The target is a transcriptional regulator from Acidimicrobiales, possibly a single domain of it.

Target sequence: MTLPTVLMSVRSPHVERLLSGEKTVELRRRRWRVPDGSSVLLYGSRKERAIVGSLVVKATTDGSPTAIWNAHGRASGLTRSEFRRYFDGAENAVAIEVCDVRSLEDPLTLDELRRRNPRFHVPQSYRFVPPDELAIVLNGERAQLLP

Starting minibinder: MIEELKELLKEYYKKKLPDDLEELEDFIEYFKDDDEFLLKNLFEYAIAIYEDYPSDNDETLKKIYKLMMKNQ

Folding the sequences together gives this model.
């Protein structure tokens, strides 16, 4: 019954679109080995520099970029031009359908995360967060972010 | 090797990912006194670039790849 928790870096404006519900699919080039039902902590990488919310993985689909665009492009929040630029040269794409979006009332900044855990680091794309690290970094925020 | 990887990653970010350069530099500075941890995570940065841009013929990216292969 113990699903993993993942920390995922998402850039503006995509993180904002996830939080608003305008975007219900996250597209990645990297293979995604996170079980359906797993919780994802959203780190806004450029503007926010903070954990800003969470969501749950609903379903994961891999395929060619063309197949993924045809099936999931509209829900991704990308224009066709943005998609072509992002996947230029890619042989694979992953569509991550998401649900149960939650916004953190006060974003948990990188400075505060580092104060709680001096070895805290933001992944380039995503990483698993061990339970002992979760207990340290999500002090009062756990009830807002996780089921 | 770590100094060369730092410089190559910064060079690539300046050209291809300029909006993310500040975050890379912050990471490098924050962990500057822990070479083992820094090197491990800089490789993760490089791996992610390769997975995102596998057909990129960028000269800097090729140098990063060669450096990673020597570390095996």
């Amino acid at each position: 019954m113990t699903l993993p928790t993942v920390l995922m870096s998402v850039r503006s404006p995509h993180v904002e679109r996830l939080l608003s519900g305008e975007k219900t699919v996250e597209l990645r080039r990297r293979r995604w080995r996170v079980p359906d039902g797993s919780s994802v902590l959203l780190y806004g990488s450029r503007k926010e520099r903070a954990i800003v919310g969470s969501l749950v993985v609903k379903a994961t689909t891999d395929g060619s970029p063309t197949a993924i665009w045809n099936a999931h492009g509209r829900a991704s929040g990308l224009t066709r031009s943005e998609f072509r630029r992002y996947f230029d040269g890619a042989e694979n794409a992953v569509a991550i359908e998401v649900c149960d979006v939650r916004s953190l009332e006060d974003p948990l900044t990188l400075d505060e995360l580092r104060r709680r855990n001096p070895r805290f680091h933001v992944p380039q794309s995503y990483r698993f967060v061990p339970p002992d690290e979760l207990a340290i970094v999500l002090n009062g925020e756990r009830a807002q972010l996780l089921p | 090797m770590i100094e060369e990887l730092k410089e190559l990653l910064k060079e690539y970010y300046k050209k291809k990912l300029p909006d993310d350069l500040e975050e890379l530099e912050d990471f490098i500075e924050y962990f500057k006194d822990d070479d083992e941890f820094l090197l491990k995570n800089l490789f993760e940065y490089a791996i992610a670039i390769y997975e995102d841009y596998p057909s990129d013929n960028d000269e800097t990216l090729k140098k990063i790849y060669k450096l990673m292969m020597k570390n095996q």

Nothing here is measured: every structure and every effect on binding is a model's prediction.

## Variant 1

The binder edits are aspartate 19 to tyrosine, phenylalanine 31 to tyrosine, proline 54 to isoleucine and serine 55 to methionine. Phe31 and Pro54 rest on the target's Arg119/His121 and Arg29 respectively, while Asp19 and Ser55 graze its Arg46 and Gly89. Relative to the starting design, our incumbent, this is predicted to bind worse. No reliable pose emerges, leaving the cause open.

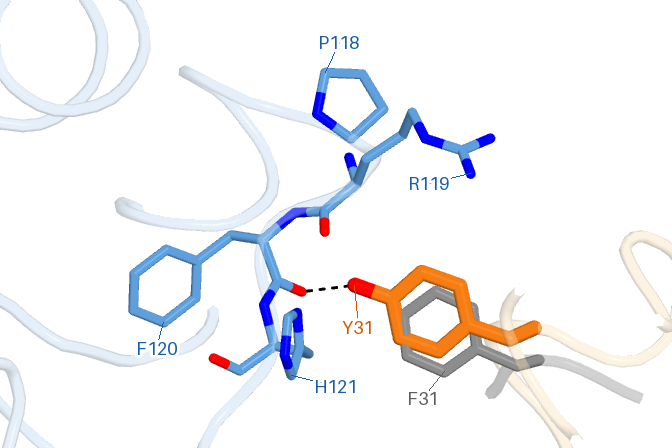
Phenylalanine 31 to tyrosine near target Arg119 and His121, with the old side chain gray, the new orange and target residues blue. Throughout, dashed lines are the polar contacts of just the one model drawn; the description keeps to bonds found in a majority of the models.

## Variant 2

We change tyrosine 30 to glutamate and glutamate 51 to serine. The tyrosine covers target Arg114 and Pro118, hydrogen-bonding to the latter's backbone; the glutamate pairs with target Arg30. Predicted affinity: worsened. The pose is uncertain, but losing the ring's broad contact could be costly.

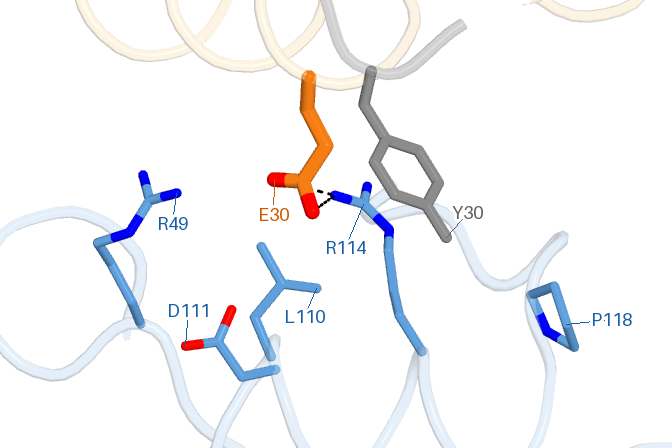
Tyrosine 30 to glutamate near target Arg114 and Pro118.

## Variant 3

In helix 3, we change glutamate 44 to tryptophan and tyrosine 45 to serine. They respectively brush target Arg30 and lie against target Gln124. The edits render the modelled binder less sticky. No placement is convincing; serine may be too small to replace the ring.

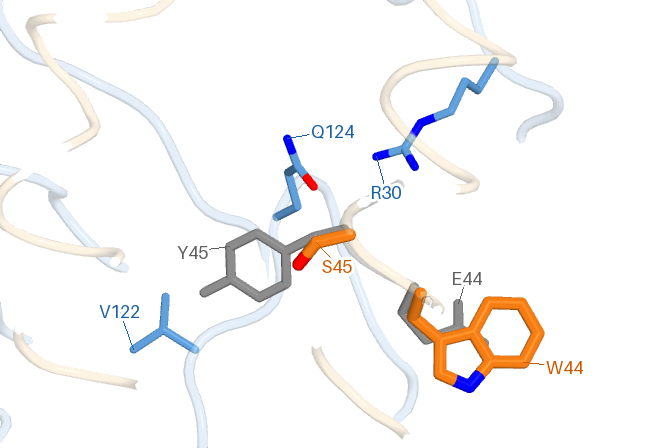
Tyrosine 45 to serine and glutamate 44 to tryptophan near target Arg30 and Gln124.

## Variant 4

The edits are tyrosine 30 to asparagine, at target Arg114 and Pro118, and tyrosine 53 to asparagine, a loop position without steady contact. Relative to the incumbent, this is expected to bind worse. Docking is unresolved, though suspicion again falls on removing the ring at binder position 30.

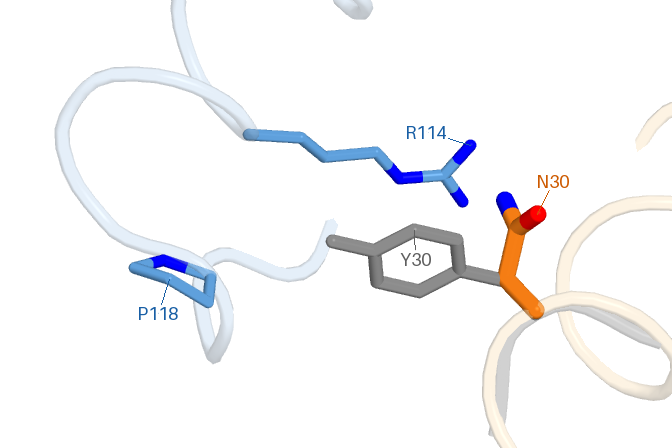
Tyrosine 30 to asparagine, overlaid on the earlier pose, near target Arg114 and Pro118.

## Variant 5

We try aspartate 19 to serine and glutamate 44 to arginine, which lightly touch target Arg46 and Arg30 respectively. Computed affinity: worsened. Without a dependable pose, we can only infer that a less negative binder suits these arginines poorly.

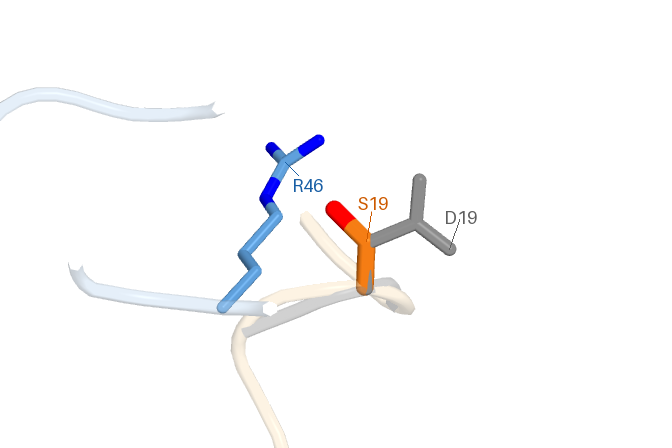
Aspartate 19 to serine, overlaid on the earlier pose, near target Arg46.

## Variant 6

The edits are glutamate 22 to glutamine, glutamate 23 to leucine, phenylalanine 37 to valine and tyrosine 45 to glutamate. The originals meet the target's Arg49, Ser45, Arg119/His121 and Gln124, in that order. The binder is predicted to become less sticky. It finds no clear position, perhaps because a salt bridge and two rings go together.

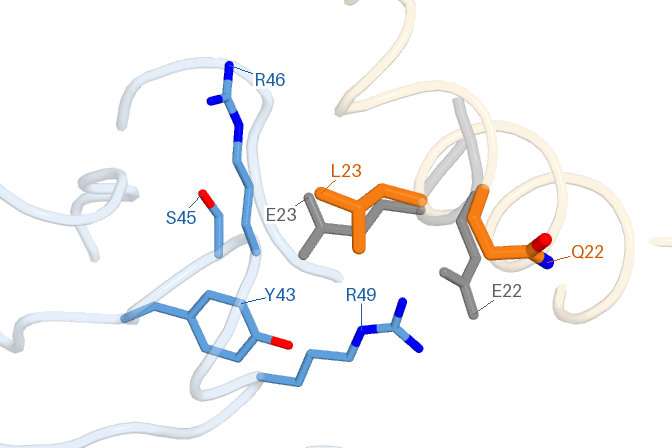
Glutamate 23 to leucine and glutamate 22 to glutamine, overlaid on the earlier pose, near target Ser45 and Arg49.

## Variant 7

We change tyrosine 13 to phenylalanine, aspartate 19 to arginine, phenylalanine 27 to leucine and aspartate 52 to threonine. These only skim the target's Gln124, Arg46, Arg114/His121 and Arg29/Tyr86, respectively. Against the incumbent, predicted binding is worse. The pose is unreliable; repulsion between the new arginine and target Arg46 is one possibility.

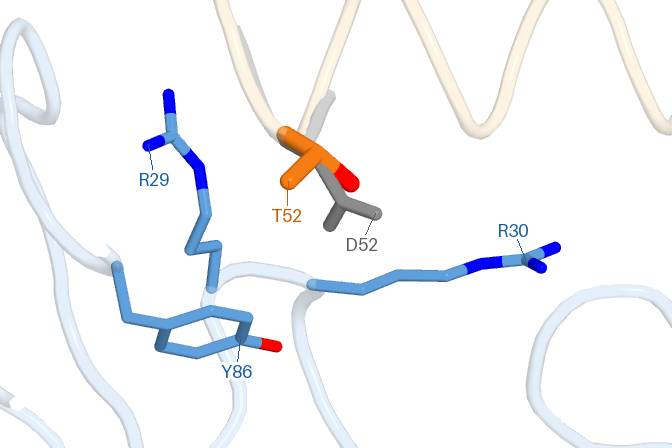
Aspartate 52 to threonine, overlaid on the earlier pose, near target Arg29 and Tyr86.

## Variant 8

Helix 2 takes glutamate 23 to glutamine, against target Ser45, and aspartate 26 to glutamine, at a salt bridge with target Arg114. Predicted affinity: worsened. No firm pose results. Neutral glutamine cannot keep that bridge, which may explain the drop.

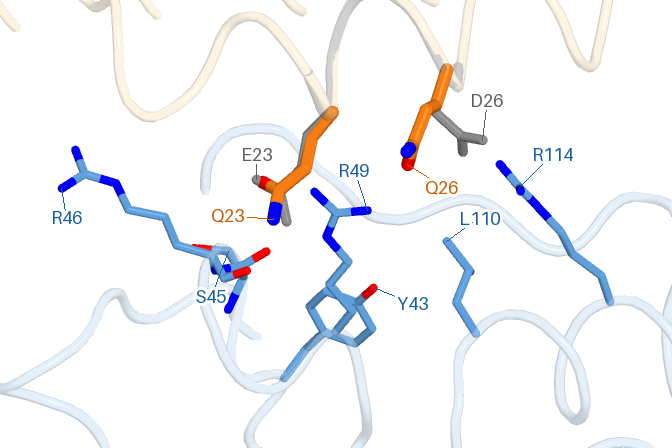
Glutamate 23 and aspartate 26 to glutamine, overlaid on the earlier pose, near target Ser45 and Arg114.

## Variant 9

The edits are aspartate 20 to tyrosine, phenylalanine 27 to asparagine, tyrosine 30 to leucine and tyrosine 53 to glutamate. Binder Asp20 bridges target Arg11 and Arg46, and binder Tyr30 covers target Arg114 and Pro118; the others contribute little contact. The modelled binder turns less sticky. Its placement is doubtful, plausibly because both anchors change.

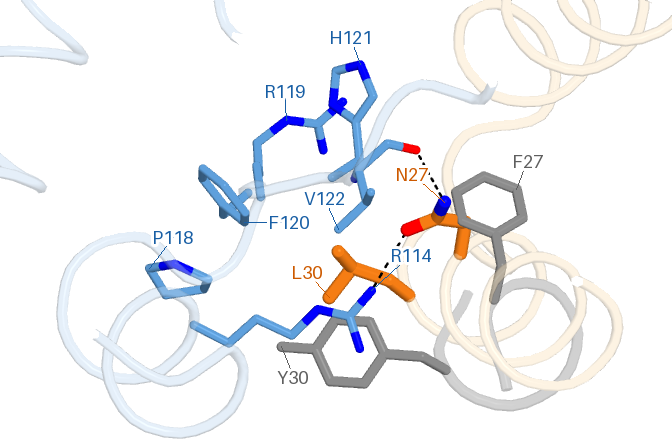
Tyrosine 30 to leucine and phenylalanine 27 to asparagine near target Arg114, Pro118 and His121.

## Variant 10

We change phenylalanine 37 to threonine, against target Arg119 and His121, and aspartate 52 to tyrosine, at the fringe of target Arg29 and Tyr86. Relative to the incumbent, this is predicted to bind worse. The complex is poorly defined; threonine may lack the flat surface those first two partners favor.

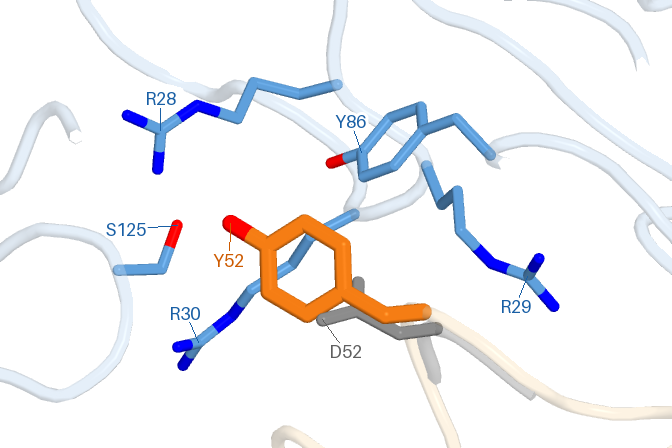
Aspartate 52 to tyrosine, overlaid on the earlier pose, near target Arg29 and Tyr86.

## Variant 11

We try tyrosine 13 to phenylalanine, glutamate 23 to tryptophan, glutamate 44 to aspartate and serine 55 to aspartate. Binder Glu23 sits against target Ser45, while the others graze target Gln124, Arg30 and Gly89. Computed affinity: worsened. No trustworthy pose explains it, though tryptophan might crowd the site.

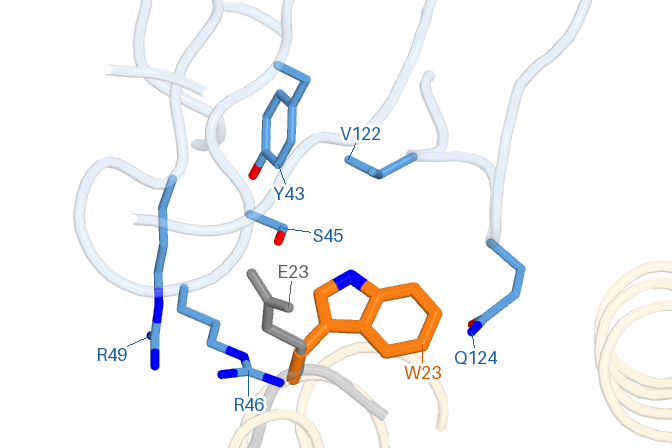
Glutamate 23 to tryptophan, overlaid on the earlier pose, near target Ser45 and Arg49.

## Variant 12

Helix 3 takes asparagine 41 to arginine and aspartate 52 to glutamate. The asparagine just reaches target His121, the aspartate target Arg29 and Tyr86. The edits render the modelled binder far stickier, and it becomes the incumbent.

Binder Arg41 now lies against His121. Binder Glu52 hydrogen-bonds to Tyr86, rests on Arg29 and bonds to it through its own backbone. Elsewhere, binder Tyr45 gains a hydrogen bond to the backbone of target Val122. Longer side chains plausibly close both gaps, but we cannot divide the credit.

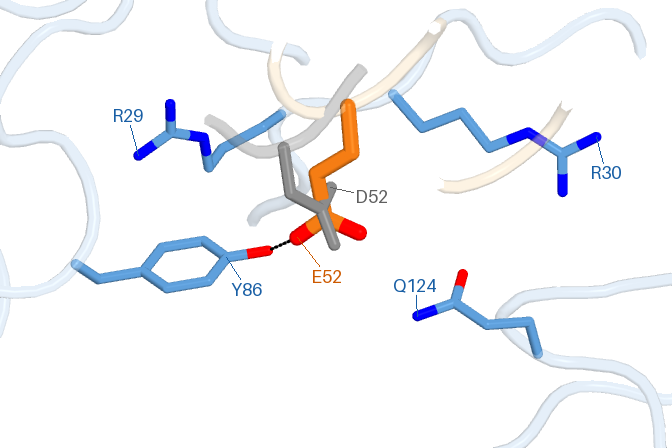
Aspartate 52 to glutamate near target Arg29 and Tyr86.

## Variant 13

The edits are aspartate 19 to glutamate, glutamate 23 to glutamine, phenylalanine 27 to leucine and aspartate 56 to glutamate. In the incumbent, Asp19 pairs with target Arg46, Glu23 contacts target Ser45, Arg46 and Arg49, and Phe27 leans on target His121; Asp56 has no steady partner. This variant is predicted to bind better, and all four edits carry forward.

Binder Glu19 keeps the salt bridge and adds a hydrogen bond from its backbone to Arg46, a possible source of the gain. Binder Gln23 shifts to target Val122, Leu27 loosens from His121, and Glu56 stays free. The edits at 23 and 27 also appeared in losing variants, so their value may depend on context.

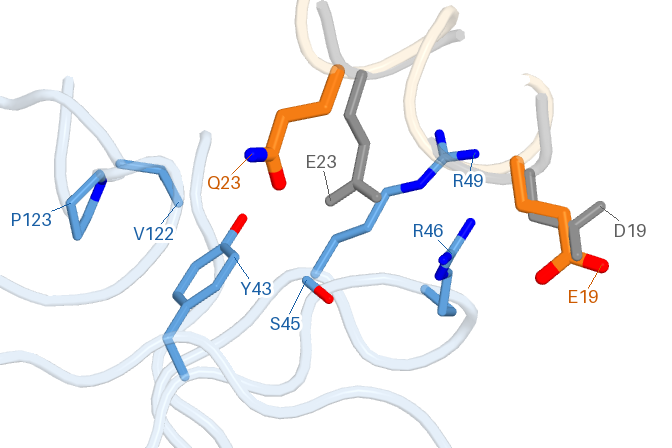
Glutamate 23 to glutamine and aspartate 19 to glutamate near target Arg46 and Val122.

## Variant 14

We change glutamate 19 to leucine, aspartate 20 to threonine, aspartate 26 to tryptophan and glutamate 51 to phenylalanine. These acids pair with the target's Arg46, Arg11/Arg46, Arg114 and Arg30, respectively. Predicted affinity: greatly worsened. No credible pose remains, consistent with stripping away the charges that complement this basic surface.

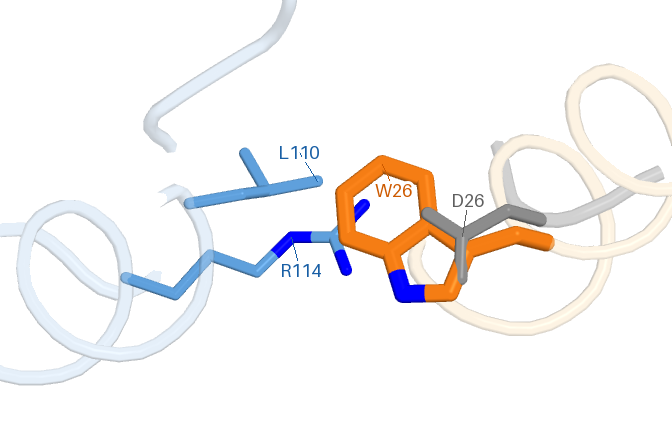
Aspartate 26 to tryptophan, overlaid on the earlier pose, near target Leu110 and Arg114.

## Variant 15

We try lysine 10 to isoleucine in helix 1 and leucine 21 to isoleucine in helix 2, neither in steady contact. The modelled binder is about as sticky as before, so the incumbent stays. Both isoleucines remain off the interface, and small gains and losses elsewhere may cancel.

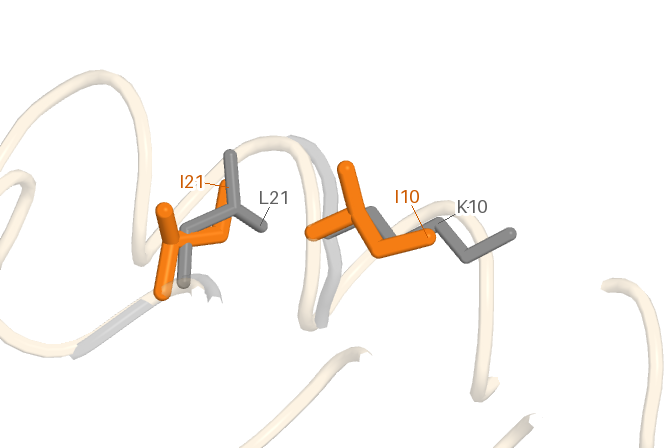
Lysine 10 and leucine 21 to isoleucine, with no target residue close enough to draw.

## Variant 16

The edits are aspartate 20 to asparagine, glutamate 22 to lysine, phenylalanine 31 to tyrosine and glutamate 52 to histidine. The originals engage the target's Arg11/Arg46, Arg49, Arg119/His121 and Arg29/Tyr86, in order. Relative to the incumbent, this is expected to bind far worse. The binder relocates, its Tyr31 meeting target Arg33 and Phe128 and its His52 target Glu133 and Ile136. Lost charge pairing may undermine the original pose.

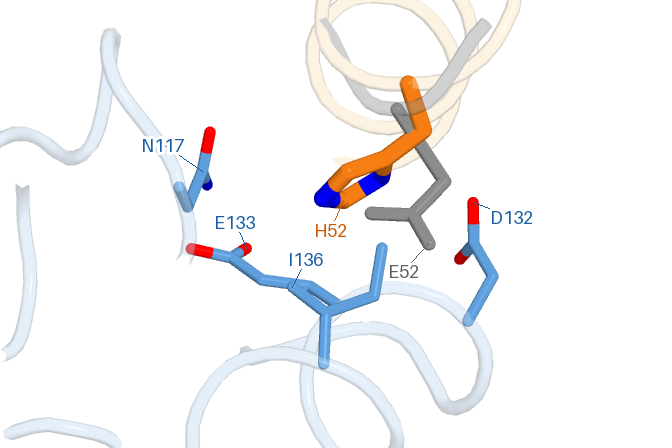
Glutamate 52 to histidine near target Glu133 and Ile136, with the earlier binder overlaid on the variant's pose.

## Variant 17

We change glutamate 51 to tryptophan, at the salt bridge with target Arg30, and tyrosine 53 to methionine, which brushes target Arg29. Computed affinity: roughly maintained; the incumbent stays. Tryptophan lies against Arg30, and methionine still only grazes Arg29. A ring against the arginine may compensate for the lost bridge.

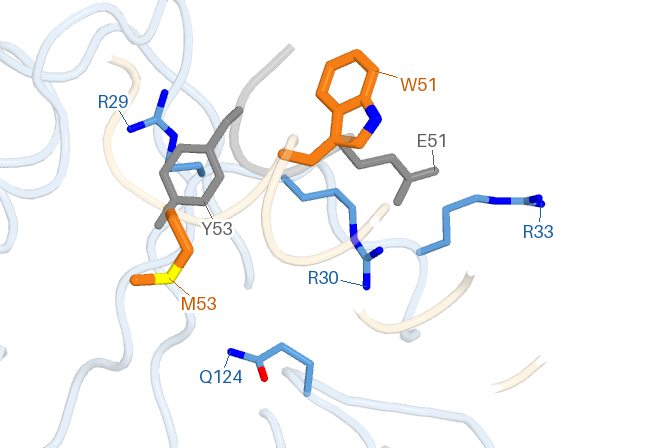
Glutamate 51 to tryptophan and tyrosine 53 to methionine near target Arg29 and Arg30.

## Variant 18

The edits are tyrosine 45 to histidine and glutamate 52 to tyrosine. The former spans target Val122, Pro123 and Gln124; the latter hydrogen-bonds to target Arg29 and Tyr86. The binder is predicted to become less sticky. Histidine retains only Gln124, while the new tyrosine keeps Arg29 but trades Tyr86 for target Arg28 and Ser125. The new bonds apparently do not repay those lost.

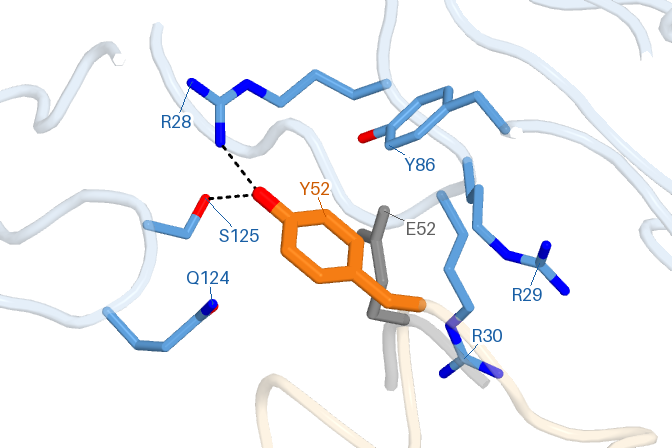
Glutamate 52 to tyrosine near target Arg28, Arg29, Tyr86 and Ser125.

## Variant 19

We try tyrosine 30 to glutamate, phenylalanine 31 to alanine, glutamate 51 to tyrosine and serine 55 to glutamine. The first three contact target Arg114/Pro118, Arg119/His121 and Arg30; the serine has no steady partner. Against the incumbent, predicted binding is far worse.

Binder Glu30 pairs with Arg114, but binder Asp26 loses that same bridge. The alanine and glutamine make no lasting contact, while the new tyrosine rests on Arg30. Removing two adjacent rings is the likeliest cost.

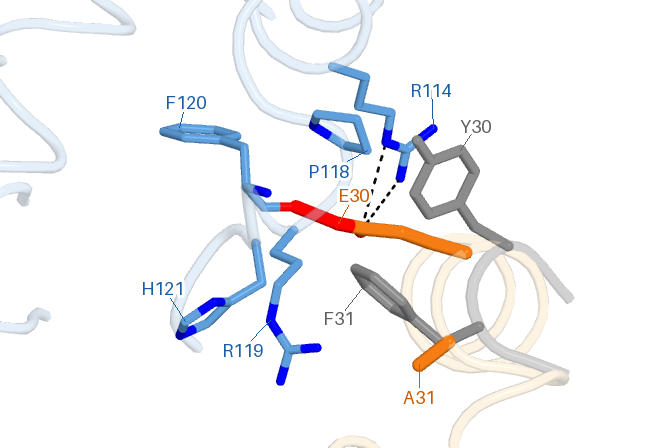
Tyrosine 30 to glutamate and phenylalanine 31 to alanine near target Arg114, Pro118, Arg119 and His121.

## What the predictions favor

Variant 13, which includes the edits of variant 12, is best overall, with a confidently modelled interface and far better predicted binding than the start.

Final sequence: MIEELKELLKEYYKKKLPEDLEQLEDLIEYFKDDDEFLLKRLFEYAIAIYEEYPSENDETLKKIYKLMMKNQ

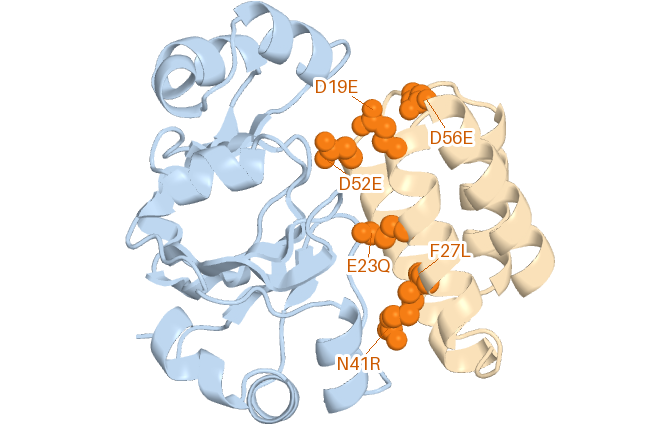
The final complex, with the target pale blue, the binder pale orange and side chains that differ from the start as orange spheres.

The predictions favor acids facing the target's arginines: binder Glu19 at Arg46, Asp20 at Arg11 and Arg46, Glu22 at Arg49, Asp26 at Arg114 and Asp34 at Arg119. Binder position 51, facing Arg30, appears to accept glutamate or tryptophan.

They also favor rings along the target loop from Pro118 to Gln124, supplied by binder Tyr30, Phe31, Phe37 and Tyr45, with the tyrosines hydrogen-bonding to its backbone. Long side chains seem to help at binder 41, where arginine reaches target His121, and 52, where glutamate reaches target Tyr86.

They disfavor shrinking those rings, removing several acids together or putting positive charge opposite the target's arginines. Since every variant combines edits, these preferences for single positions remain inferences.